Side-chain changes in a minibinder against HybE

The site on HybE, a [NiFe]-hydrogenase assembly chaperone from Betaproteobacteria, posed a problem of mixed chemistry. Leucine, proline, methionine and tryptophan lay among charged side chains and exposed loop backbone, so a binder had to cover greasy surface without leaving polar groups buried and unpaired.

Target sequence: MHAENPAARIKAVFRRIHVERMAGLPLLNPALEVAAVGFSRHSDDWRGVLVTPWGINLLLLPAVEDWPVPPPLERAFRQYPAGSFAFLPNHEEGLGDYLACPLISDMKPFADQETALATARACLIALDIAPGQTPADAPGAPDSLERRRFLLRGMKE

Starting binder, 84 residues: MKYKELYNKGKEFLKENLPGIDDDFVKDILNKAILLILLYGSREYKEEMVKELIEVAKKYGKTSKKVKIVISELLDYFFELLDQ

The predicted pose of the binder on its target:
């Protein structure tokens, strides 16, 4: 349970994972670094987007005690205006239990960190926009509509 | 364990069990397998990981029964290494 915004702790834990587990892997995009984007409270969850050299993931962390974690082989679901999102349970030392929903797994197209961050912000905006609404896109987020369509399709998995 | 070691051992495993396979297929399978291990975190999700790796193999036209078996064995090998 996190009484305060866990963004700094998430960043520290995933920077450690980068150095201690992921270093040297060819899948890493060397132009990118770990960033915790837009973490804020949504009901019982701390919700935000984690950017890493190996992927962009929507994360939920506990904002309350007695936060349900699904048993093995099951997924947790959250309903957002954009639709239903399926999350996998996970655990990391220094962070505890959390839920992860992969958003982007191929990080090679990102030329720099600023583009990855813009994409993460666009993903967050897209979660809270119902299908058929006109999104409020930020300037310089060239694939936000395509990311929203990707997110909607990925919800069935 | 450093996942670079997993990658290198997995590369040898795939080339031994699928001789003549192209390097891009090997790279994409290994990259995906490592991401799935990190995402799922547990061998209990092996069948889900196998399904996702088979989808990668389909993009390369690799749909044979032998490829599917080798993918399943690769994950078993990775989890054995991680238990050490």
């Amino acid at each position: 349970m996190h009484a305060e915004n866990p963004a700094a702790r998430i960043k520290a834990v995933f920077r450690r994972i980068h150095v201690e587990r992921m270093a040297g892997l060819p899948l890493l995009n060397p132009a990118l670094e770990v960033a915790a984007v837009g973490f804020s409270r949504h009901s019982d969850d701390w919700r935000g987007v984690l950017v890493t050299p190996w992927g962009i993931n929507l994360l939920l962390l506990p904002a309350v005690e007695d936060w349900p974690v699904p048993p093995p082989l099951e997924r947790a679901f959250r309903q957002y205006p954009a639709g239903s999102f399926a999350f996998l349970p996970n655990h990391e030392e220094g962070l505890g239990d959390y839920l992860a929903c992969p958003l982007i797994s191929d990080m090679k197209p990102f030329a720099d960190q600023e583009t990855a961050l813009a994409t993460a912000r666009a993903c967050l905006i897209a979660l809270d926009i119902a299908p058929g609404q006109t999104p409020a896109d930020a300037p310089g987020a060239p694939d936000s509509l395509e990311r929203r369509r990707f997110l909607l399709r990925g919800m069935k998995e | 364990m450093k996942y670079k070691e997993l990658y290198n051992k997995g590369k040898e495993f795939l080339k031994e069990n699928l001789p003549g396979i192209d390097d891009d297929f090997v790279k994409d399978i290994l990259n995906k397998a490592i991401l799935l291990i990190l995402l799922y975190g547990s061998r209990e999700y092996k069948e889900e990981m196998v399904k996702e790796l088979i989808e990668v193999a389909k993009k390369y036209g690799k749909t044979s029964k032998k490829v599917k078996i080798v993918i399943s064995e690769l994950l078993d090998y990775f989890f054995e290494l991680l238990d050490q």

All structures and binding outcomes were computed predictions, not laboratory measurements. Each mutant was made from the template, meaning the best design up to that point, and every change was in the binder.

Mutant 1 carried K2→E + I34→Q + E44→D. Loop residue K2 had hydrogen-bonded to the target's V19 backbone and rested against its E20. I34 in helix 2 had touched target L25 and L27, and loop residue E44 target P72. With these changes in place, predicted binding fell sharply. No reliable pose emerged. An acid beside target E20 or an amide against the leucines may have been responsible, but the effects could not be separated.

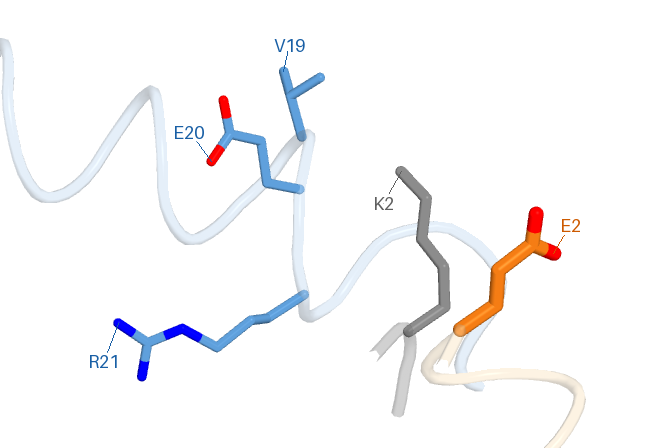
K2→E laid onto the template's pose near target V19, E20 and R21, with the old side chain gray, the new one orange and target residues blue. Only one of the repeated predictions is pictured each time, with dashes for its possible hydrogen bonds; only those that persist from model to model count as bonds in the text.

Mutant 2 carried Y3→Q + L38→V + E44→Y. Y3 in helix 1 had lain against target R21, M22 and L25, sharing a backbone-to-backbone hydrogen bond with R21. L38 in helix 2 had touched target M22 and W54, and E44 target P72. Built from the template, this mutant was predicted to be much the weaker binder. It could not be placed with confidence, possibly because smaller side chains left target M22 poorly covered.

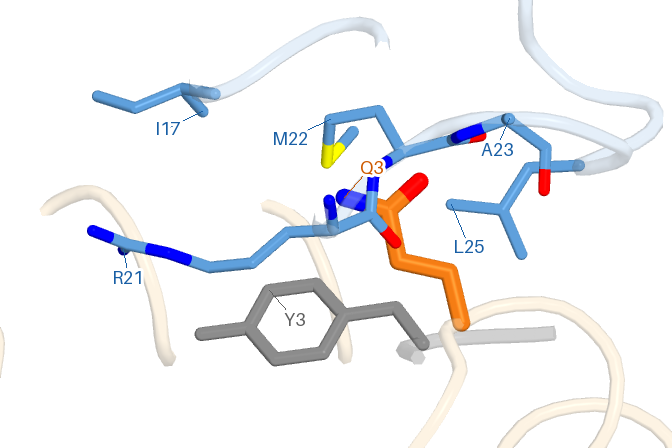
Y3→Q laid onto the template's pose near target R21, M22 and L25.

Mutant 3 carried E52→F, at a helix 3 position with no steady target contact. Provided this change was present, the binder's modelled hold loosened greatly. No dependable pose was found, and the contacts did not explain the loss.

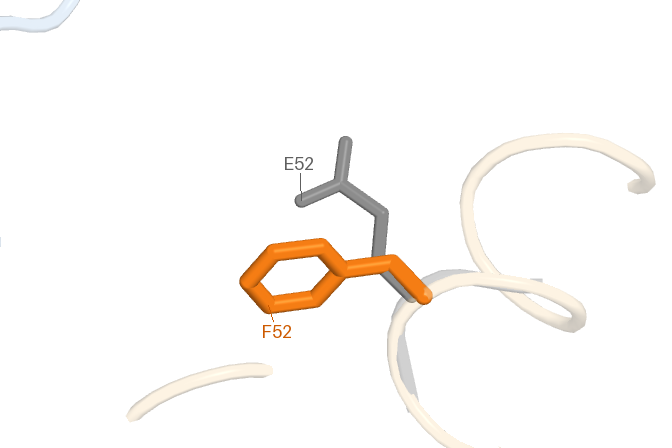
E52→F laid onto the template's pose, with no target residue close enough to draw.

Mutant 4 carried I34→M, where isoleucine had touched target L25 and L27. With methionine in place, predicted binding rose sharply, and this mutant became the template. M34 retained only the L25 contact, so added contacts did not explain the gain. A flexible, unbranched side chain may have suited both helix 2 and the target loop better.

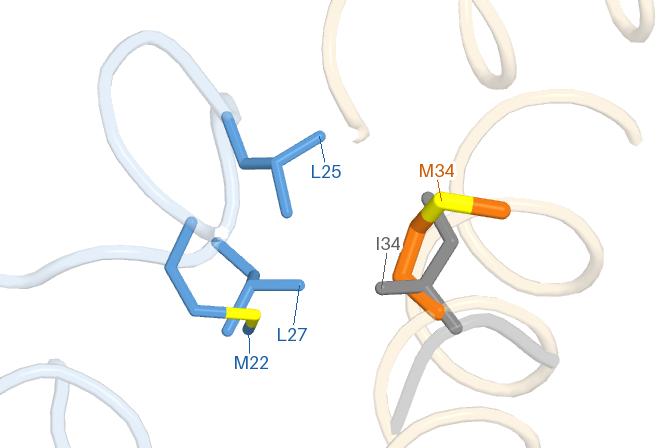
I34→M beside target M22, L25 and L27.

Mutant 5 carried L39→V in helix 2. The leucine had nestled against target L88 and P102, its backbone hydrogen-bonded to target N90. The mutant was computed to bind far more weakly than the template. V39 kept the backbone bond but lost both nonpolar contacts, and binder Y45 lost its bond to the target's L73 backbone. Valine branches at the β-carbon, which helices accommodate poorly, and this may have shifted the segment.

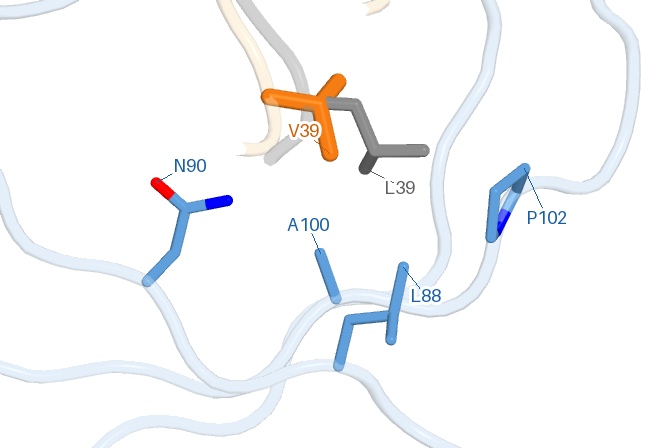
L39→V beside target L88, N90 and P102.

Mutant 6 carried Y3→T, replacing the ring that had covered target R21, M22 and L25. Given this change, the predicted hold loosened drastically. No trustworthy pose remained. Threonine was probably too short to span that surface.

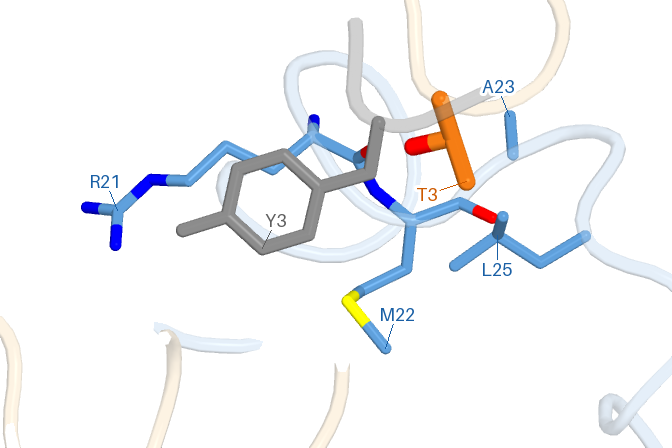
Y3→T laid onto the template's pose near target R21, M22 and L25.

Mutant 7 carried L39→T, again replacing the leucine against target L88 and P102. With threonine in place, predicted binding fell. Only the backbone bond to target N90 survived. Threonine shares valine's branched shape and may have disturbed the helix similarly, though the cost was smaller.

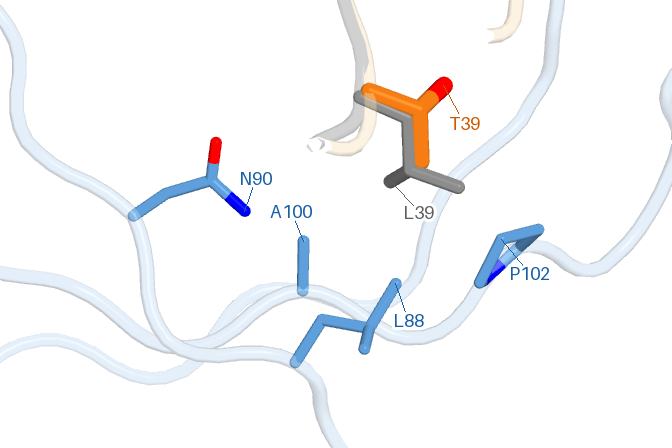
L39→T beside target L88, N90 and P102.

Mutant 8 carried L38→Q, where leucine had touched target M22 and W54. It was predicted to be the stronger binder and became the template, with M34 retained. Q38 kept both contacts and added a hydrogen bond to target R21, while binder Y45 gained contact with target L88. Glutamine apparently matched this mixed patch, offering methylenes to the nonpolar residues and an amide to the arginine.

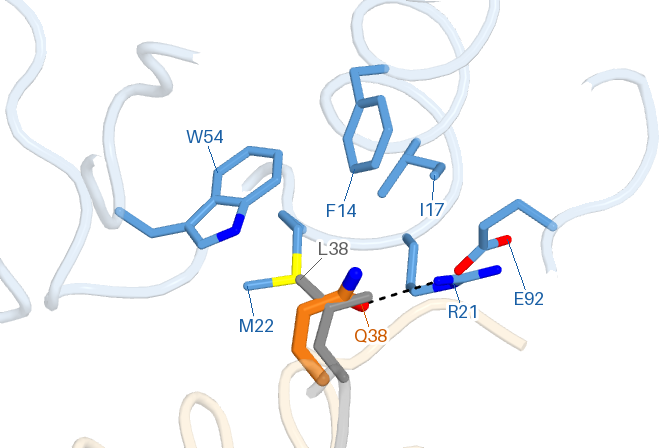
L38→Q beside target R21, M22 and W54.

Mutant 9 carried Q38→F, exchanging the glutamine that had engaged target R21, M22 and W54. With phenylalanine present, the modelled hold loosened. The ring reached target F14 and I17 as well as M22 and W54, but the R21 bond disappeared, as did the contact between binder Y45 and target L88. Extra nonpolar contact seemingly could not repay those losses.

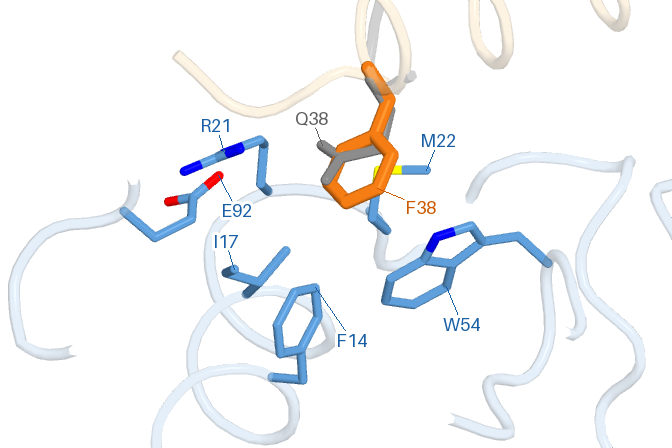
Q38→F beside target F14, I17, R21, M22 and W54.

Mutant 10 carried E52→F, now alongside M34 and Q38. The glutamate had still lacked a steady target partner. With the change in place, predicted binding stayed about level, and the template was kept. F52 lay against target M155, a reasonable partner for an aromatic ring. The contrast with mutant 3 suggested that tolerance for this change depended on the rest of the interface.

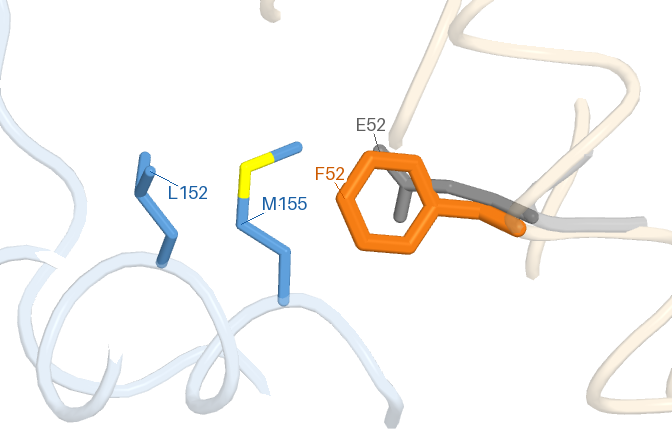
E52→F beside target L152 and M155.

Mutant 11 carried Y40→M in helix 2, where tyrosine had leaned on target L88. It was predicted to be neither clearly stronger nor weaker and was not carried forward. M40 only grazed L88, suggesting that close packing here contributed little.

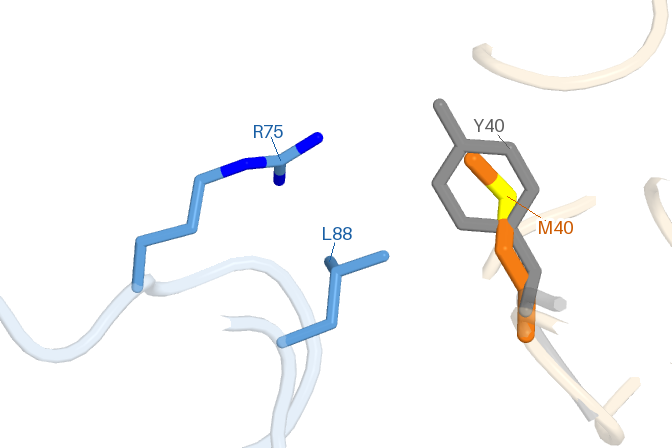
Y40→M beside target R75 and L88.

Mutant 12 carried Y45→R. This loop tyrosine had touched target L73 and L88 and hydrogen-bonded to the L73 backbone. With arginine present, the modelled hold remained much the same, so the template stood. R45 lay along target P72 and P89 and bonded to their backbones, apparently trading one set of contacts for a comparable one.

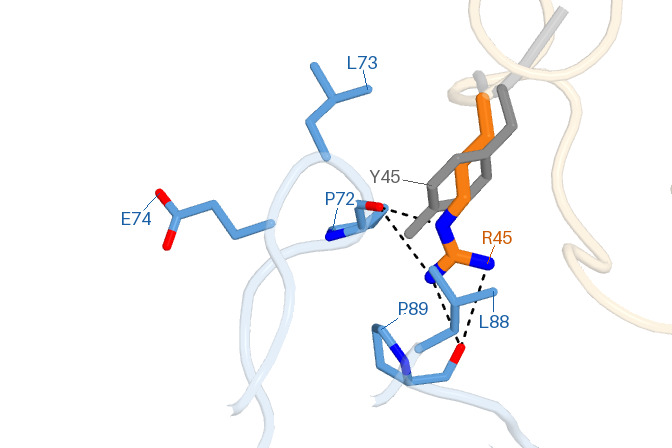
Y45→R beside target P72, L73, L88 and P89.

Mutant 13 carried L39→Y, at the leucine resting on target L88 and P102. With tyrosine in place, computed binding stayed roughly level, and leucine was retained. Y39 gave up those contacts and showed a backbone bond to target N90. Lost packing alone therefore seemed a poor explanation for mutants 5 and 7. Their β-branching, which tyrosine lacks, fitted better, although the template had also changed since.

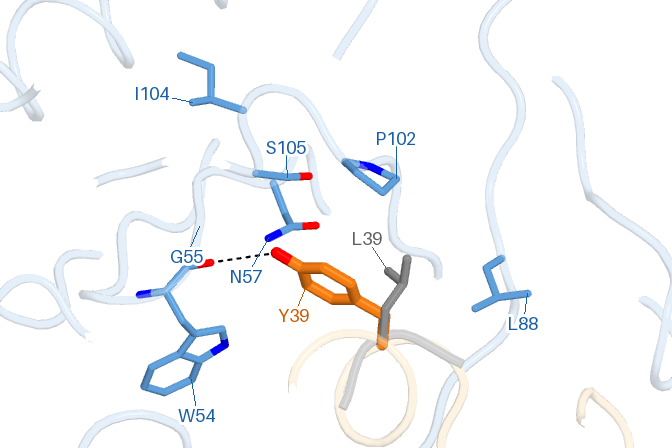
L39→Y beside target W54, L88, P102 and I104.

Mutant 14 carried Y3→R, at the tyrosine lying across target R21, M22 and L25. Against the template, it was predicted to be by far the weaker binder. Its pose was uncertain. Arginine offered length without an aromatic ring, and its charge may have been repelled by target R21.

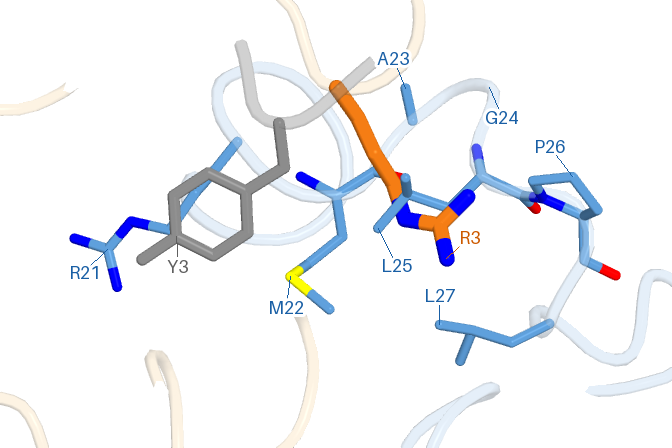
Y3→R laid onto the template's pose near target R21, M22 and L25.

Mutant 15 carried Y3→E, at the same contact with target R21, M22 and L25. Provided glutamate was present, the predicted hold loosened severely, again without a credible pose. Since either charge fared badly, as had threonine, loss of the ring was the likeliest common cause.

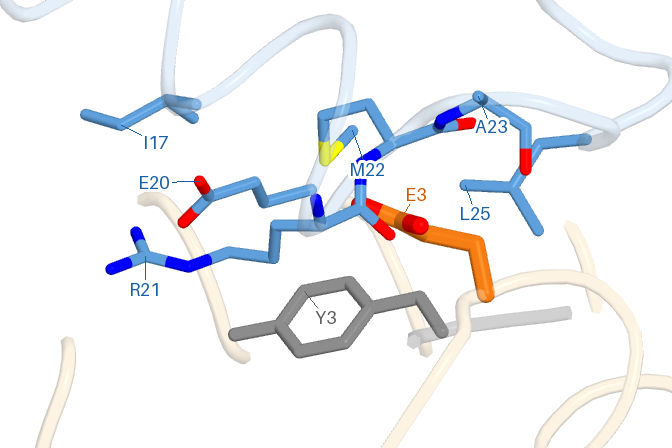
Y3→E laid onto the template's pose near target E20, R21, M22 and L25.

Mutant 16 carried K2→R + L39→N + E48→L. K2 had brushed target V19, E20 and R21, L39 had rested on target L88 and P102, and E48 in helix 3 had just reached target R75. With these changes in place, predicted binding stayed about level, and none was kept. R2 skimmed target E20 and R21, N39 made only a backbone bond to target N90, and L48 had no steady partner. Binder L35 also lost contact with target L27. Asparagine lacks β-branching, which fitted the pattern at position 39, though the changes could have offset one another.

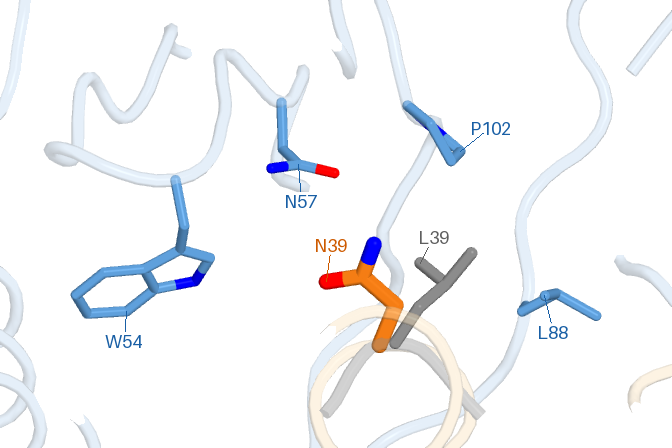
L39→N beside target W54, N57, L88 and P102.

Mutant 17 carried K4→I + L35→Y + E52→F. K4 in helix 1 had touched target G24, L35 in helix 2 had met target L27 and W54, and E52 had lacked a steady contact. The mutant was predicted to be the stronger binder and became the template. I4 reached target L25 as well as G24, Y35 switched to target S105, and F52 met target M155. Binder N31 gained a hydrogen bond to the target's L27 backbone. Wider nonpolar coverage and the new bond may have helped, but no single change could be credited.

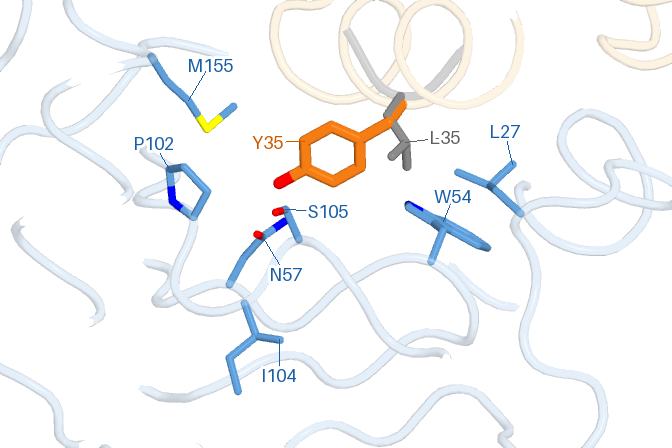
L35→Y beside target L27, W54, S105 and M155.

The best design overall was mutant 17, which differed from the start by K4→I + I34→M + L35→Y + L38→Q + E52→F. It was predicted to bind far better than the starting binder, through a confidently modelled interface.

Final sequence: MKYIELYNKGKEFLKENLPGIDDDFVKDILNKAMYLIQLYGSREYKEEMVKFLIEVAKKYGKTSKKVKIVISELLDYFFELLDQ

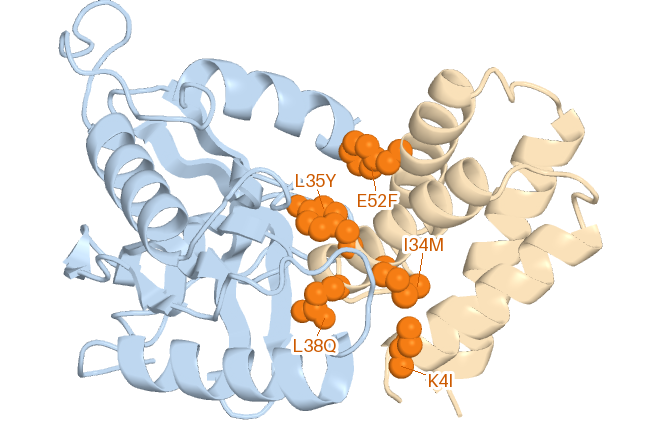
The whole final complex, with the target pale blue, the binder pale orange and side chains that differ from the start as orange spheres.

The predictions favored a binder that covered the target's R21 to L27 stretch while pairing its polar groups. On the binder, that meant tyrosine at position 3, flexible methionine at 34, and glutamine at 38 to bond with target R21 while touching M22 and W54. Binder Y7 and N31 also lined this stretch but were never varied, and I4, Y35 and F52 were favored only as a set. Position 39 accepted leucine, tyrosine or, in combination, asparagine. Positions 40 and 45 tolerated the alternatives tried, and the final salt bridge from binder E48 to target R75 was not tested alone. The predictions argued against small polar or charged residues at 3, phenylalanine in place of the amide at 38, and β-branched residues at 39.